Reshaping a three-helix minibinder against a Vibrio beta-propeller protein

The target is a PQQ-binding-like beta-propeller repeat protein from Vibrio, and the sequence here may be just one domain of it. The binder is an 83-residue helical miniprotein.

Target sequence: ALPICFNGQLTSIDLQSGRPMWKRSYSSATDLATDGSRLYLVTDKDHLVAVDARSGTELWSNKKLEYRQLSAPVMINNHVVVGDSEGYLHWLNRSTGEFVAQQLIDDSGFAVSPVVTSGGYVLVTRNGDVKKLTINK

Starting binder: MSRFEEMVDNFEKQILKNGGNVEEAIEEAKSMYKIVTKDHTQYLASGDDSEETEEILENLREQIKQLYMLITILESVKERLSQ

Modelled complex:
């Protein structure tokens, strides 16, 4: 089973038959992220959702960041990470969706996902500043 | 008939049956391929050698292989339909 995002729907397709195996409708405002077994997405209301890639089952949903204009999720080790328009990075446990940490980076905000580099990650703020931070956990 | 040719035949039938747009399917498959390869690269860059991360990397590698095959199949369907 191979999930593909198509027209606002997640569709799992069987390669041998070409037939869909499951479909789920999510209004995603950003690119997805994945750890190979789960898909992570931000909805139009800025809810962060995890979906099982094999079954299409919603595993968890975190609605606490509603309307904060979240960036696309990024996988950093055992966390799903999103930024918001106020300049916070939010670190959630990828298995449970519970908050692990919230970290103010820059009060101008940012709308692009962090980019993981060797030993750290790079952020671009709404002001156009580029910041490199160290992954300590 | 080869296994690949059988898969192309099956996808062509599904696309024709459902009225799908093969070019849109290719673009969506490429988009997902880009996402999965990005996440694979990011997990590699983390340097984490835990058993959990190794399983994640294996799953991502398998998805990359499947997406590459899907794109190849869809490109073959597109070529047939353009004749």
């Amino acid at each position: 089973a191979l999930p593909i995002c198509f027209n606002g729907q997640l569709t799992s397709i069987d390669l041998q038959s070409g037939r869909p195996m499951w479909k789920r409708s999510y209004s995603s405002a950003t690119d997805l992220a994945t750890d190979g077994s789960r898909l992570y997405l931000v909805t139009d209301k800025d809810h962060l959702v995890a979906v099982d890639a094999r079954s299409g089952t919603e595993l968890w949903s975190n609605k606490k960041l509603e309307y904060r204009q979240l960036s696309a999720p990024v996988m950093i080790n055992n966390h799903v990470v999103v930024g918001d328009s106020e300049g916070y990075l939010h670190w959630l446990n990828r298995s449970t969706g519970e908050f692990v940490a919230q970290q103010l980076i820059d009060d101008s905000g940012f709308a692009v996902s962090p980019v993981v580099t060797s030993g750290g990650y790079v952020l671009v703020t709404r002001n156009g500043d580029v910041k490199k931070l160290t992954i300590n956990k | 008939m080869s296994r690949f040719e059988e898969m192309v035949d099956n996808f062509e039938k599904q696309i024709l049956k459902n009225g799908g747009n093969v070019e849109e399917a290719i673009e969506e498959a490429k988009s997902m391929y880009k996402i999965v390869t990005k996440d694979h690269t990011q997990y590699l860059a983390s340097g984490d050698d835990s058993e959990e991360t190794e399983e994640i990397l294996e799953n991502l590698r398998e998805q990359i292989k499947q997406l590459y095959m899907l794109i190849t199949i869809l490109e073959s369907v597109k070529e047939r339909l353009s004749q």

The site spans strands and loops of the target. The binder's first helix lies along target Ile13 to Arg19. Its second runs from target Pro3 and Phe6, past Leu32 and Thr34, to Asn77 and Val116, while its third covers target Leu2, Leu15, Gly36 and Arg94.

All structures and binding effects here are computed, not measured. Each mutant is built on, and compared with, the best design so far, which we call the incumbent. Every change is to the binder.

1. The binder with Met7Ser, Glu28Met and Met32Glu is predicted to bind far less avidly than the incumbent. Originally, binder Met7 rests on target Gln16, Glu28 on target Cys5 and Phe6, and Met32 on target Pro3 and Ile4. The mutant cannot be placed reliably, so its contacts are unknown. A charge facing greasy proline and isoleucine is one plausible cost.

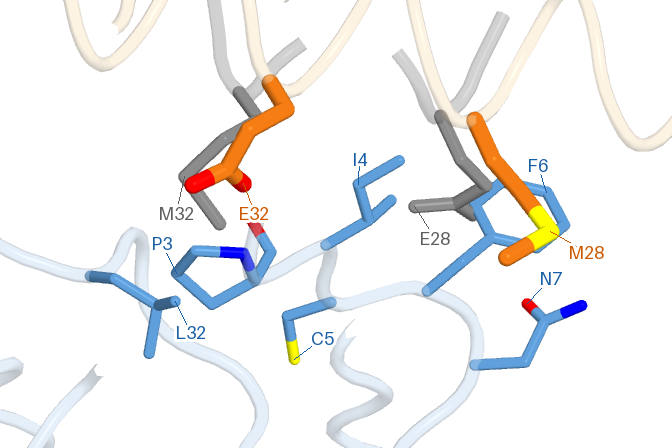
Met32Glu and Glu28Met near target Pro3, Ile4, Cys5 and Phe6, with old side chains gray, new ones orange and target residues blue. Each close-up shows one of several predicted models, with close polar atoms joined by dashes; a bond that most other predictions lack is treated as absent in the text.

2. Predicted effect on affinity of Ala45Glu and Gln66Asp: strongly detrimental. Binder position 45 only grazes the target, at Thr117 before and Ser118 after, and Asp66 keeps the glutamine's contacts with target Leu2 and Leu15. Binder Tyr43 loses its packing against target Asp35 and Asn77, but the contacts hardly explain so large a drop.

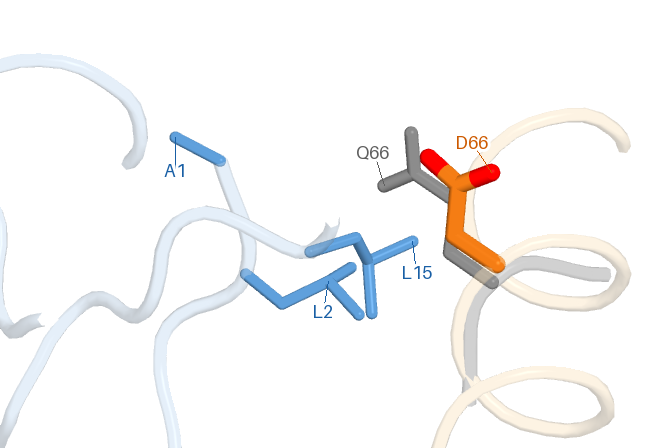
Gln66Asp beside target Ala1, Leu2 and Leu15.

3. Following Glu24Asp, Ile35Met and Tyr43Leu, the modelled complex is less stable. The shorter binder Asp24 lets go of target Phe6, while Met35 adds target Asp31 to the existing Leu32 contact. Binder Tyr43 touches target Asp35, Met75 and Asn77 and hydrogen-bonds to the Asn77 backbone; leucine keeps none of this. Losing the long ring and its hydroxyl is the likeliest cause.

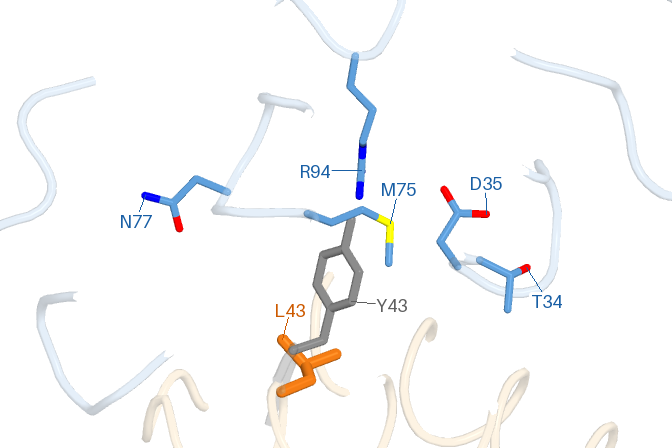
Tyr43Leu with target Asp35, Met75, Asn77 and Arg94.

4. With Ala45Leu, Gln63Ile and Gln66Asp, the binder is expected to hold the target much more weakly. Binder Leu45 merely brushes target Thr117 to Gly119. Binder Ile63 still touches target Gly36 but cannot make glutamine's hydrogen bond to its backbone, and Asp66 stays against target Leu2 and Leu15. As in mutant 2, Ala45 is enlarged alongside Gln66Asp, so the two effects cannot be separated.

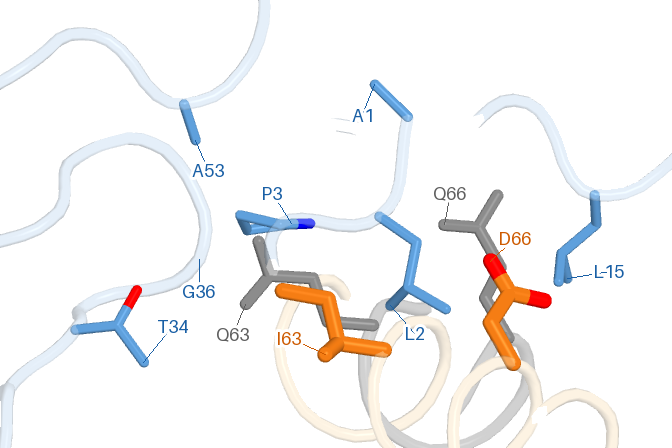
Gln63Ile and Gln66Asp with target Leu2, Leu15 and Gly36.

5. For Phe11His and Glu28Tyr, the computed effect on affinity is beneficial. Binder Phe11 lies against target Ile13, Leu15 and Gly18; histidine keeps the Gly18 contact and hydrogen-bonds to the Leu15 backbone. Binder position 28 moves from target Cys5 and Phe6 to Asn7, where tyrosine both packs and hydrogen-bonds. Either polar ring could account for the gain, and both are carried forward.

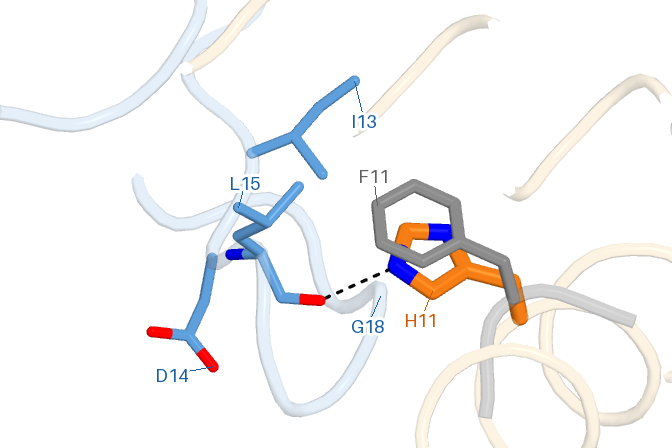
Phe11His beside target Ile13, Leu15 and Gly18.

6. After Arg3Glu, Thr37Ala and Gln63Met, the predicted complex is more stable. Binder position 3 gives up its hydrogen bond to target Gln16, and position 37 has no lasting target contact either way. Binder Met63 stays on target Gly36 without glutamine's hydrogen bond, while Tyr43 engages target Asn77. Alanine and methionine both favor helices, which may help, but the contacts offer no clear explanation. This becomes the incumbent.

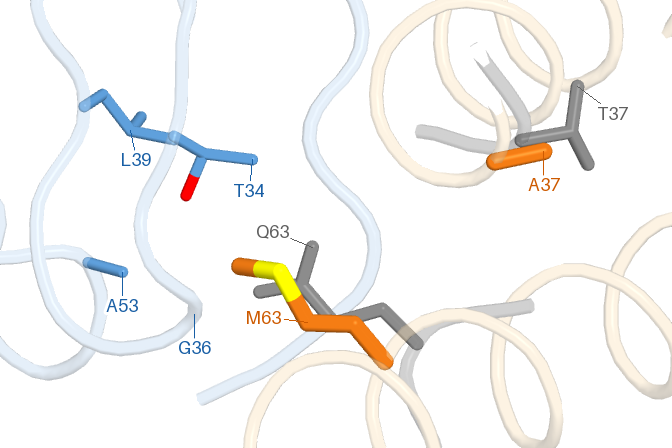
Gln63Met and Thr37Ala, with target Thr34, Gly36 and Leu39.

7. The binder with Gln14Tyr, Gln42Asn and Ser46Leu is predicted to bind about as avidly as the incumbent. Binder position 14 slides from target Gly18 and Arg19 to Arg19 and Pro20. The shorter binder Asn42 loses a hydrogen bond to the target Val116 backbone, while Leu46, unlike serine, packs against that valine. Gains and losses may cancel, and the incumbent stays.

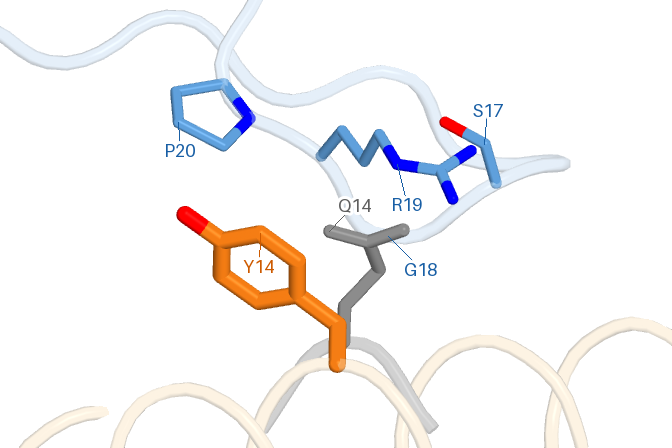
Gln14Tyr beside target Gly18, Arg19 and Pro20.

8. Expected effect on affinity of Met32Trp and Asp48Ser: detrimental. Binder Met32 touches target Ile4 and Leu32, whereas tryptophan reaches target Ile4, Cys5, Thr34 and Leu39 and hydrogen-bonds to the Pro3 backbone. Binder position 48 skims target Asn77 in both designs. Despite its wider reach, the ring may be too bulky, since binder Ile35 loses its contact with target Leu32.

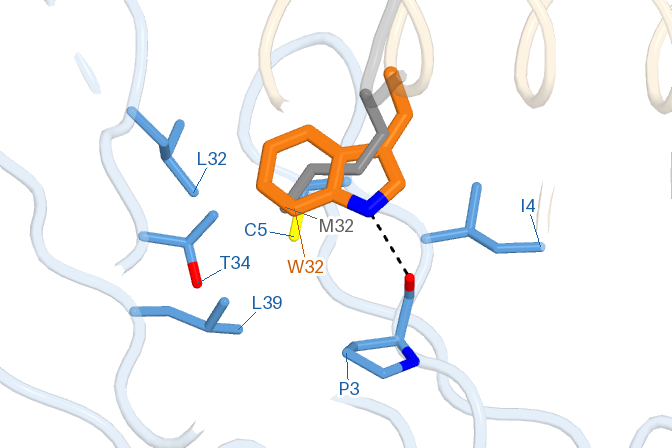
Met32Trp among target Pro3, Ile4, Cys5, Leu32 and Leu39.

9. Following Glu52Asp, Ile56Ser and Gln66Asp, the modelled complex gains stability. Binder Asp52 keeps the hydrogen bond to target Asn78 and now packs there too. Binder Ser56 replaces isoleucine's packing on target Arg94 with a hydrogen bond, and Tyr43 also bonds to that arginine. Small polar groups seem to suit this polar patch. Binder position 66 shifts from target Leu2 and Leu15 to Ala1 and Pro3. All three changes are kept, so Asp66 is not always harmful, which casts suspicion on the Ala45 replacements in mutants 2 and 4.

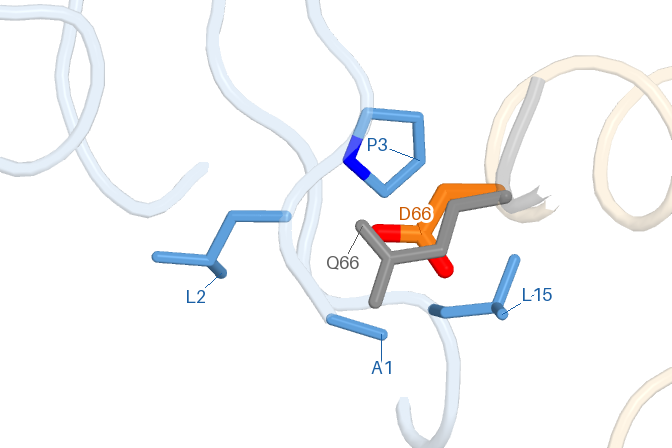
Gln66Asp with target Ala1, Leu2, Pro3 and Leu15.

10. Carrying Met7Asn and Asp66Phe, the binder is expected to bind far less avidly. Binder Met7 packs against target Leu15 and Gln16, which asparagine scarcely reaches. Binder Phe66 leaves target Ala1 and Pro3 for Leu2 and Leu15, and binder Leu67 and Leu70 come off target Pro3. Either the lost methionine or the intruding ring could be responsible.

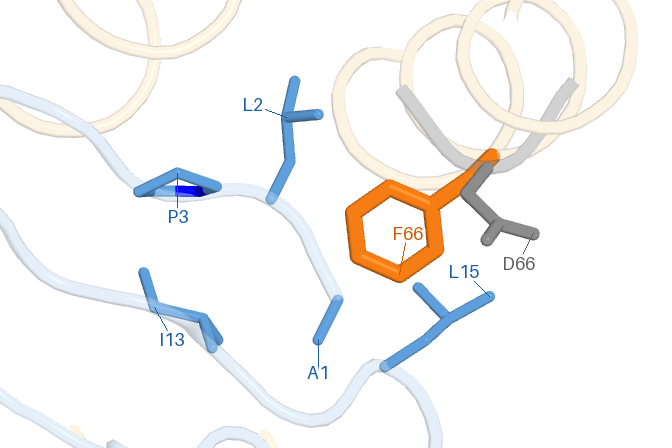
Asp66Phe with target Ala1, Leu2, Pro3 and Leu15.

11. Predicted effect on affinity of Ile35Glu and Asp39Asn: essentially none. Binder Glu35 loses isoleucine's contact with target Leu32 and sits near the like charge of target Asp31, apparently at little cost. Binder Asn39 preserves the packing on target Ala33 and Thr34 and the hydrogen bond to the Thr34 backbone, suggesting that no charge is needed there. Neither change is kept.

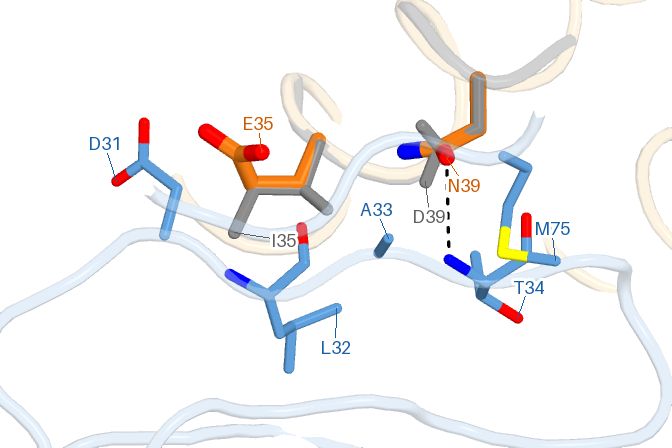
Asp39Asn and Ile35Glu along target Asp31 to Thr34.

12. With Glu3Pro, Asn59Ser and Leu60Asn, the computed complex is far less stable. Binder Glu3 only grazes target Gln16, but Asn59 rests on target Gly36 and Leu60 covers target Thr34 to Gly36. None of the replacements holds a contact, and the binder shifts position. Losing leucine's hydrophobic cover is a likely cause.

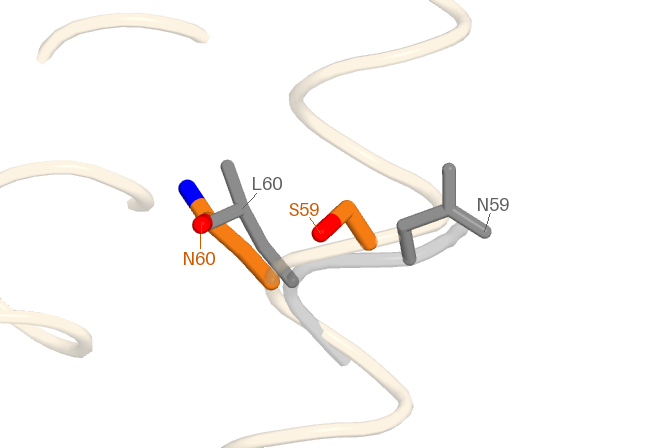
Leu60Asn and Asn59Ser, with the old binder laid onto the new pose and no target residue close enough to draw.

13. The binder with Val36Ser, Gln42Glu and Leu70Arg is predicted to bind much less tightly. Binder Ser36 largely loses valine's contact with target Thr34, while Glu42 stays on target Val116. Binder Arg70 keeps target Leu15 but loses Pro3. The pose moves, and binder Met7 comes off target Leu15 and Gln16. Polar groups probably suit the two formerly hydrophobic positions poorly.

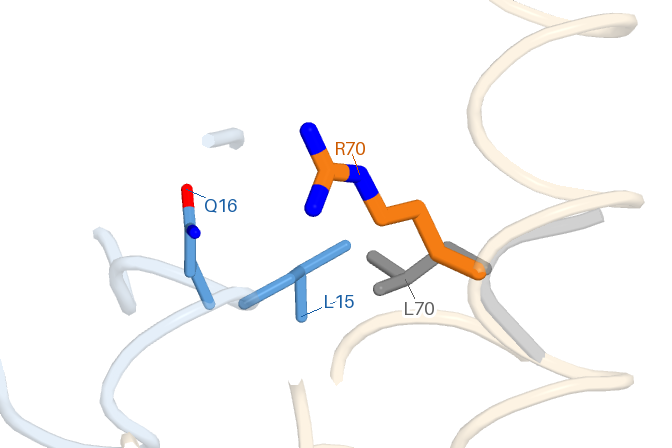
Leu70Arg near target Leu15 and Gln16, with the old binder laid onto the new pose.

14. For Gln14Thr, Met32Leu and Ser46Gln, no real effect on affinity is expected. Binder Thr14 retains target Gly18 and Arg19 and bonds to the Ser17 backbone, while Leu32 adds target Ile4 to methionine's contact with target Leu32. Binder Ser46 bonds to target Asn77; glutamine reaches the backbones of target Met75 and Asn77, plus Ile76, Val116 and Ile135. These extra contacts bring no evident gain, and the incumbent stands.

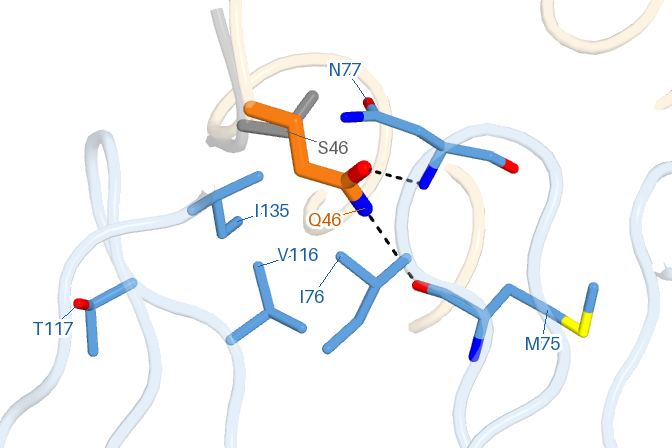
Ser46Gln with target Met75, Ile76, Asn77, Val116 and Ile135.

15. Following Glu3Pro and Thr53Met, the predicted complex is less stable. Only glancing contacts disappear at these positions, with target Gln16 and Asn77 respectively. However, binder Tyr43 loses its hold on target Asn77, and binder Asp39 its packing on target Thr34. The cost may therefore be indirect, and proline could also disturb the first helix.

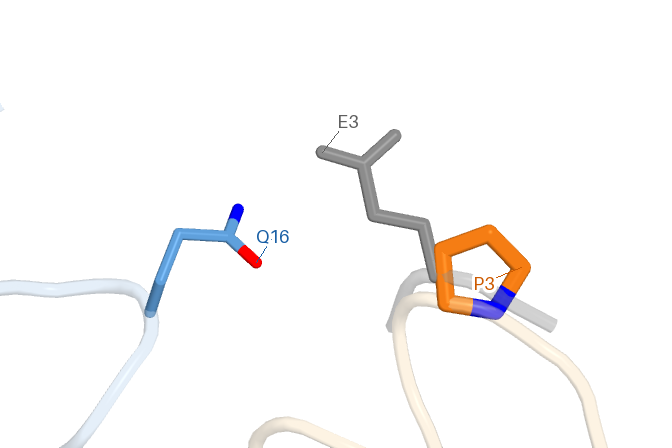
Glu3Pro near target Gln16.

16. With His11Arg, Met63Gln and Met69Asp, the binder is expected to bind far less avidly. In the incumbent, binder His11 bonds to the target Leu15 backbone, Met63 touches target Gly36 and Met69 packs against target Leu15. The mutant finds no dependable binding position. The starting design accommodates Gln63, so the two new charges near target Leu15 are the stronger suspects.

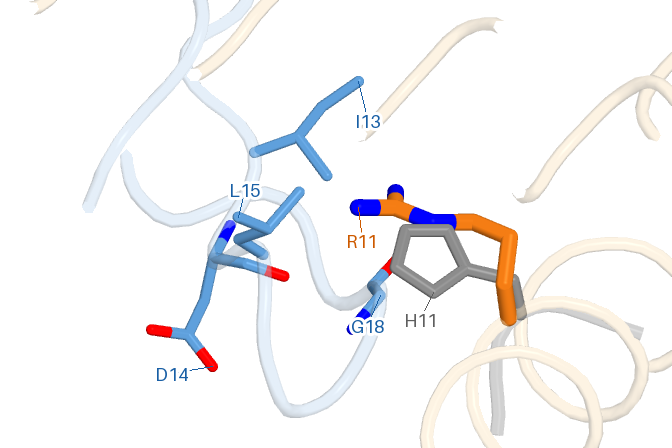
His11Arg near target Ile13, Leu15 and Gly18, with the mutant laid onto the earlier design's pose.

17. Computed effect on affinity of Gln14Tyr, Tyr28Asp and Leu67Val: about neutral. Binder Tyr14 adds target Pro20 to glutamine's Gly18 and Arg19 contacts. Binder position 28 trades target Asn7 for Ile4 and Phe6, and position 67 trades target Pro3 for Leu2. Each finds nearby partners, hinting that Tyr28 is replaceable, but the incumbent remains.

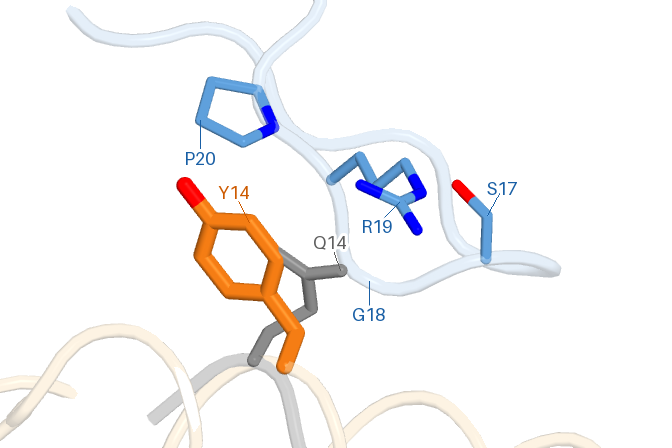
Gln14Tyr with target Gly18, Arg19 and Pro20.

18. After His11Trp, Tyr43Leu and Leu60Asn, the modelled complex is much less stable. Binder Trp11 keeps the hydrogen bond to the target Leu15 backbone and adds target Ile13. Binder Leu43, however, loses tyrosine's bonds to target Asn77 and Arg94, and Asn60 exchanges packing across target Thr34 to Gly36 for a hydrogen bond to the Gly36 backbone. The pose shifts. Echoing mutants 3 and 12, this points to positions 43 and 60.

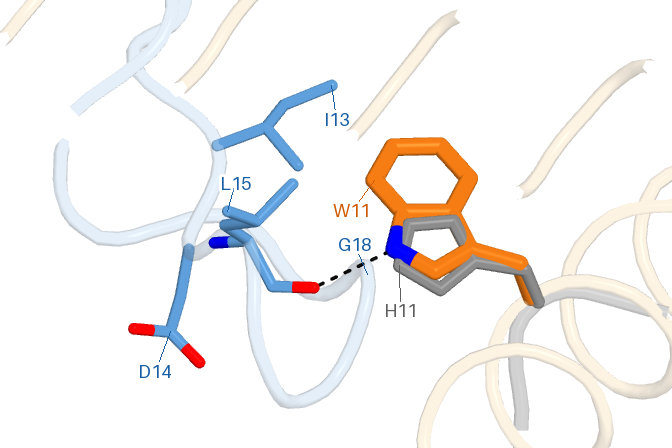
His11Trp beside target Ile13, Leu15 and Gly18, with the old binder laid onto the new pose.

The best design overall is mutant 9, carrying Arg3Glu, Phe11His, Glu28Tyr, Thr37Ala, Glu52Asp, Ile56Ser, Gln63Met and Gln66Asp. It is predicted to bind far better than the starting binder, through a confidently modelled interface.

Final binder: MSEFEEMVDNHEKQILKNGGNVEEAIEYAKSMYKIVAKDHTQYLASGDDSEDTEESLENLREMIKDLYMLITILESVKERLSQ

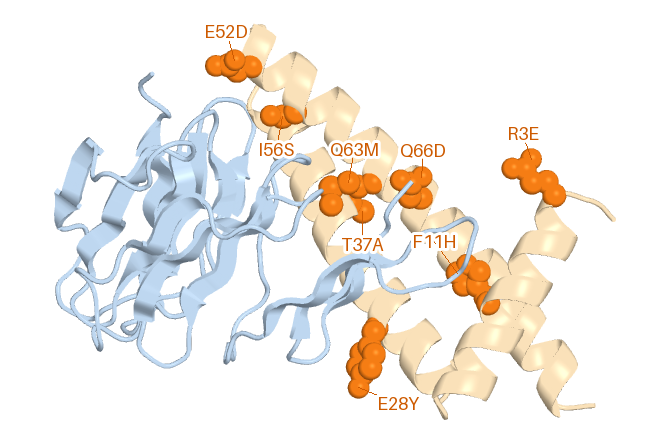
The final complex, with the target pale blue, the binder pale orange and side chains that differ from the start as orange spheres.

So what does this target want? Every mutant combines changes, so lessons about single positions are inferences. The predictions favor hydrophobic cover for target Leu15, from binder Met7, Met69, Leu70 and Ile73, with a hydrogen-bonding ring such as His11 at its backbone. Along target Leu32 to Gly36 they favor a medium-sized hydrophobe at binder position 32, binder Val36 and Leu60, and aspartate or asparagine at position 39 to bond to the target Thr34 backbone. Around target Asn77, Asn78 and Arg94 they favor binder Tyr43, supported by short polar residues such as Asp52 and Ser56.

Binder positions 14 and 46 look permissive, and added contacts there bring no predicted reward. The predictions argue against replacing binder Tyr43 or Leu60, shortening Met7, enlarging Ala45, or putting proline at position 3. They also disfavor glutamate or tryptophan at binder position 32, and charges at positions 11, 69 and 70, where the binder closes over target Leu15.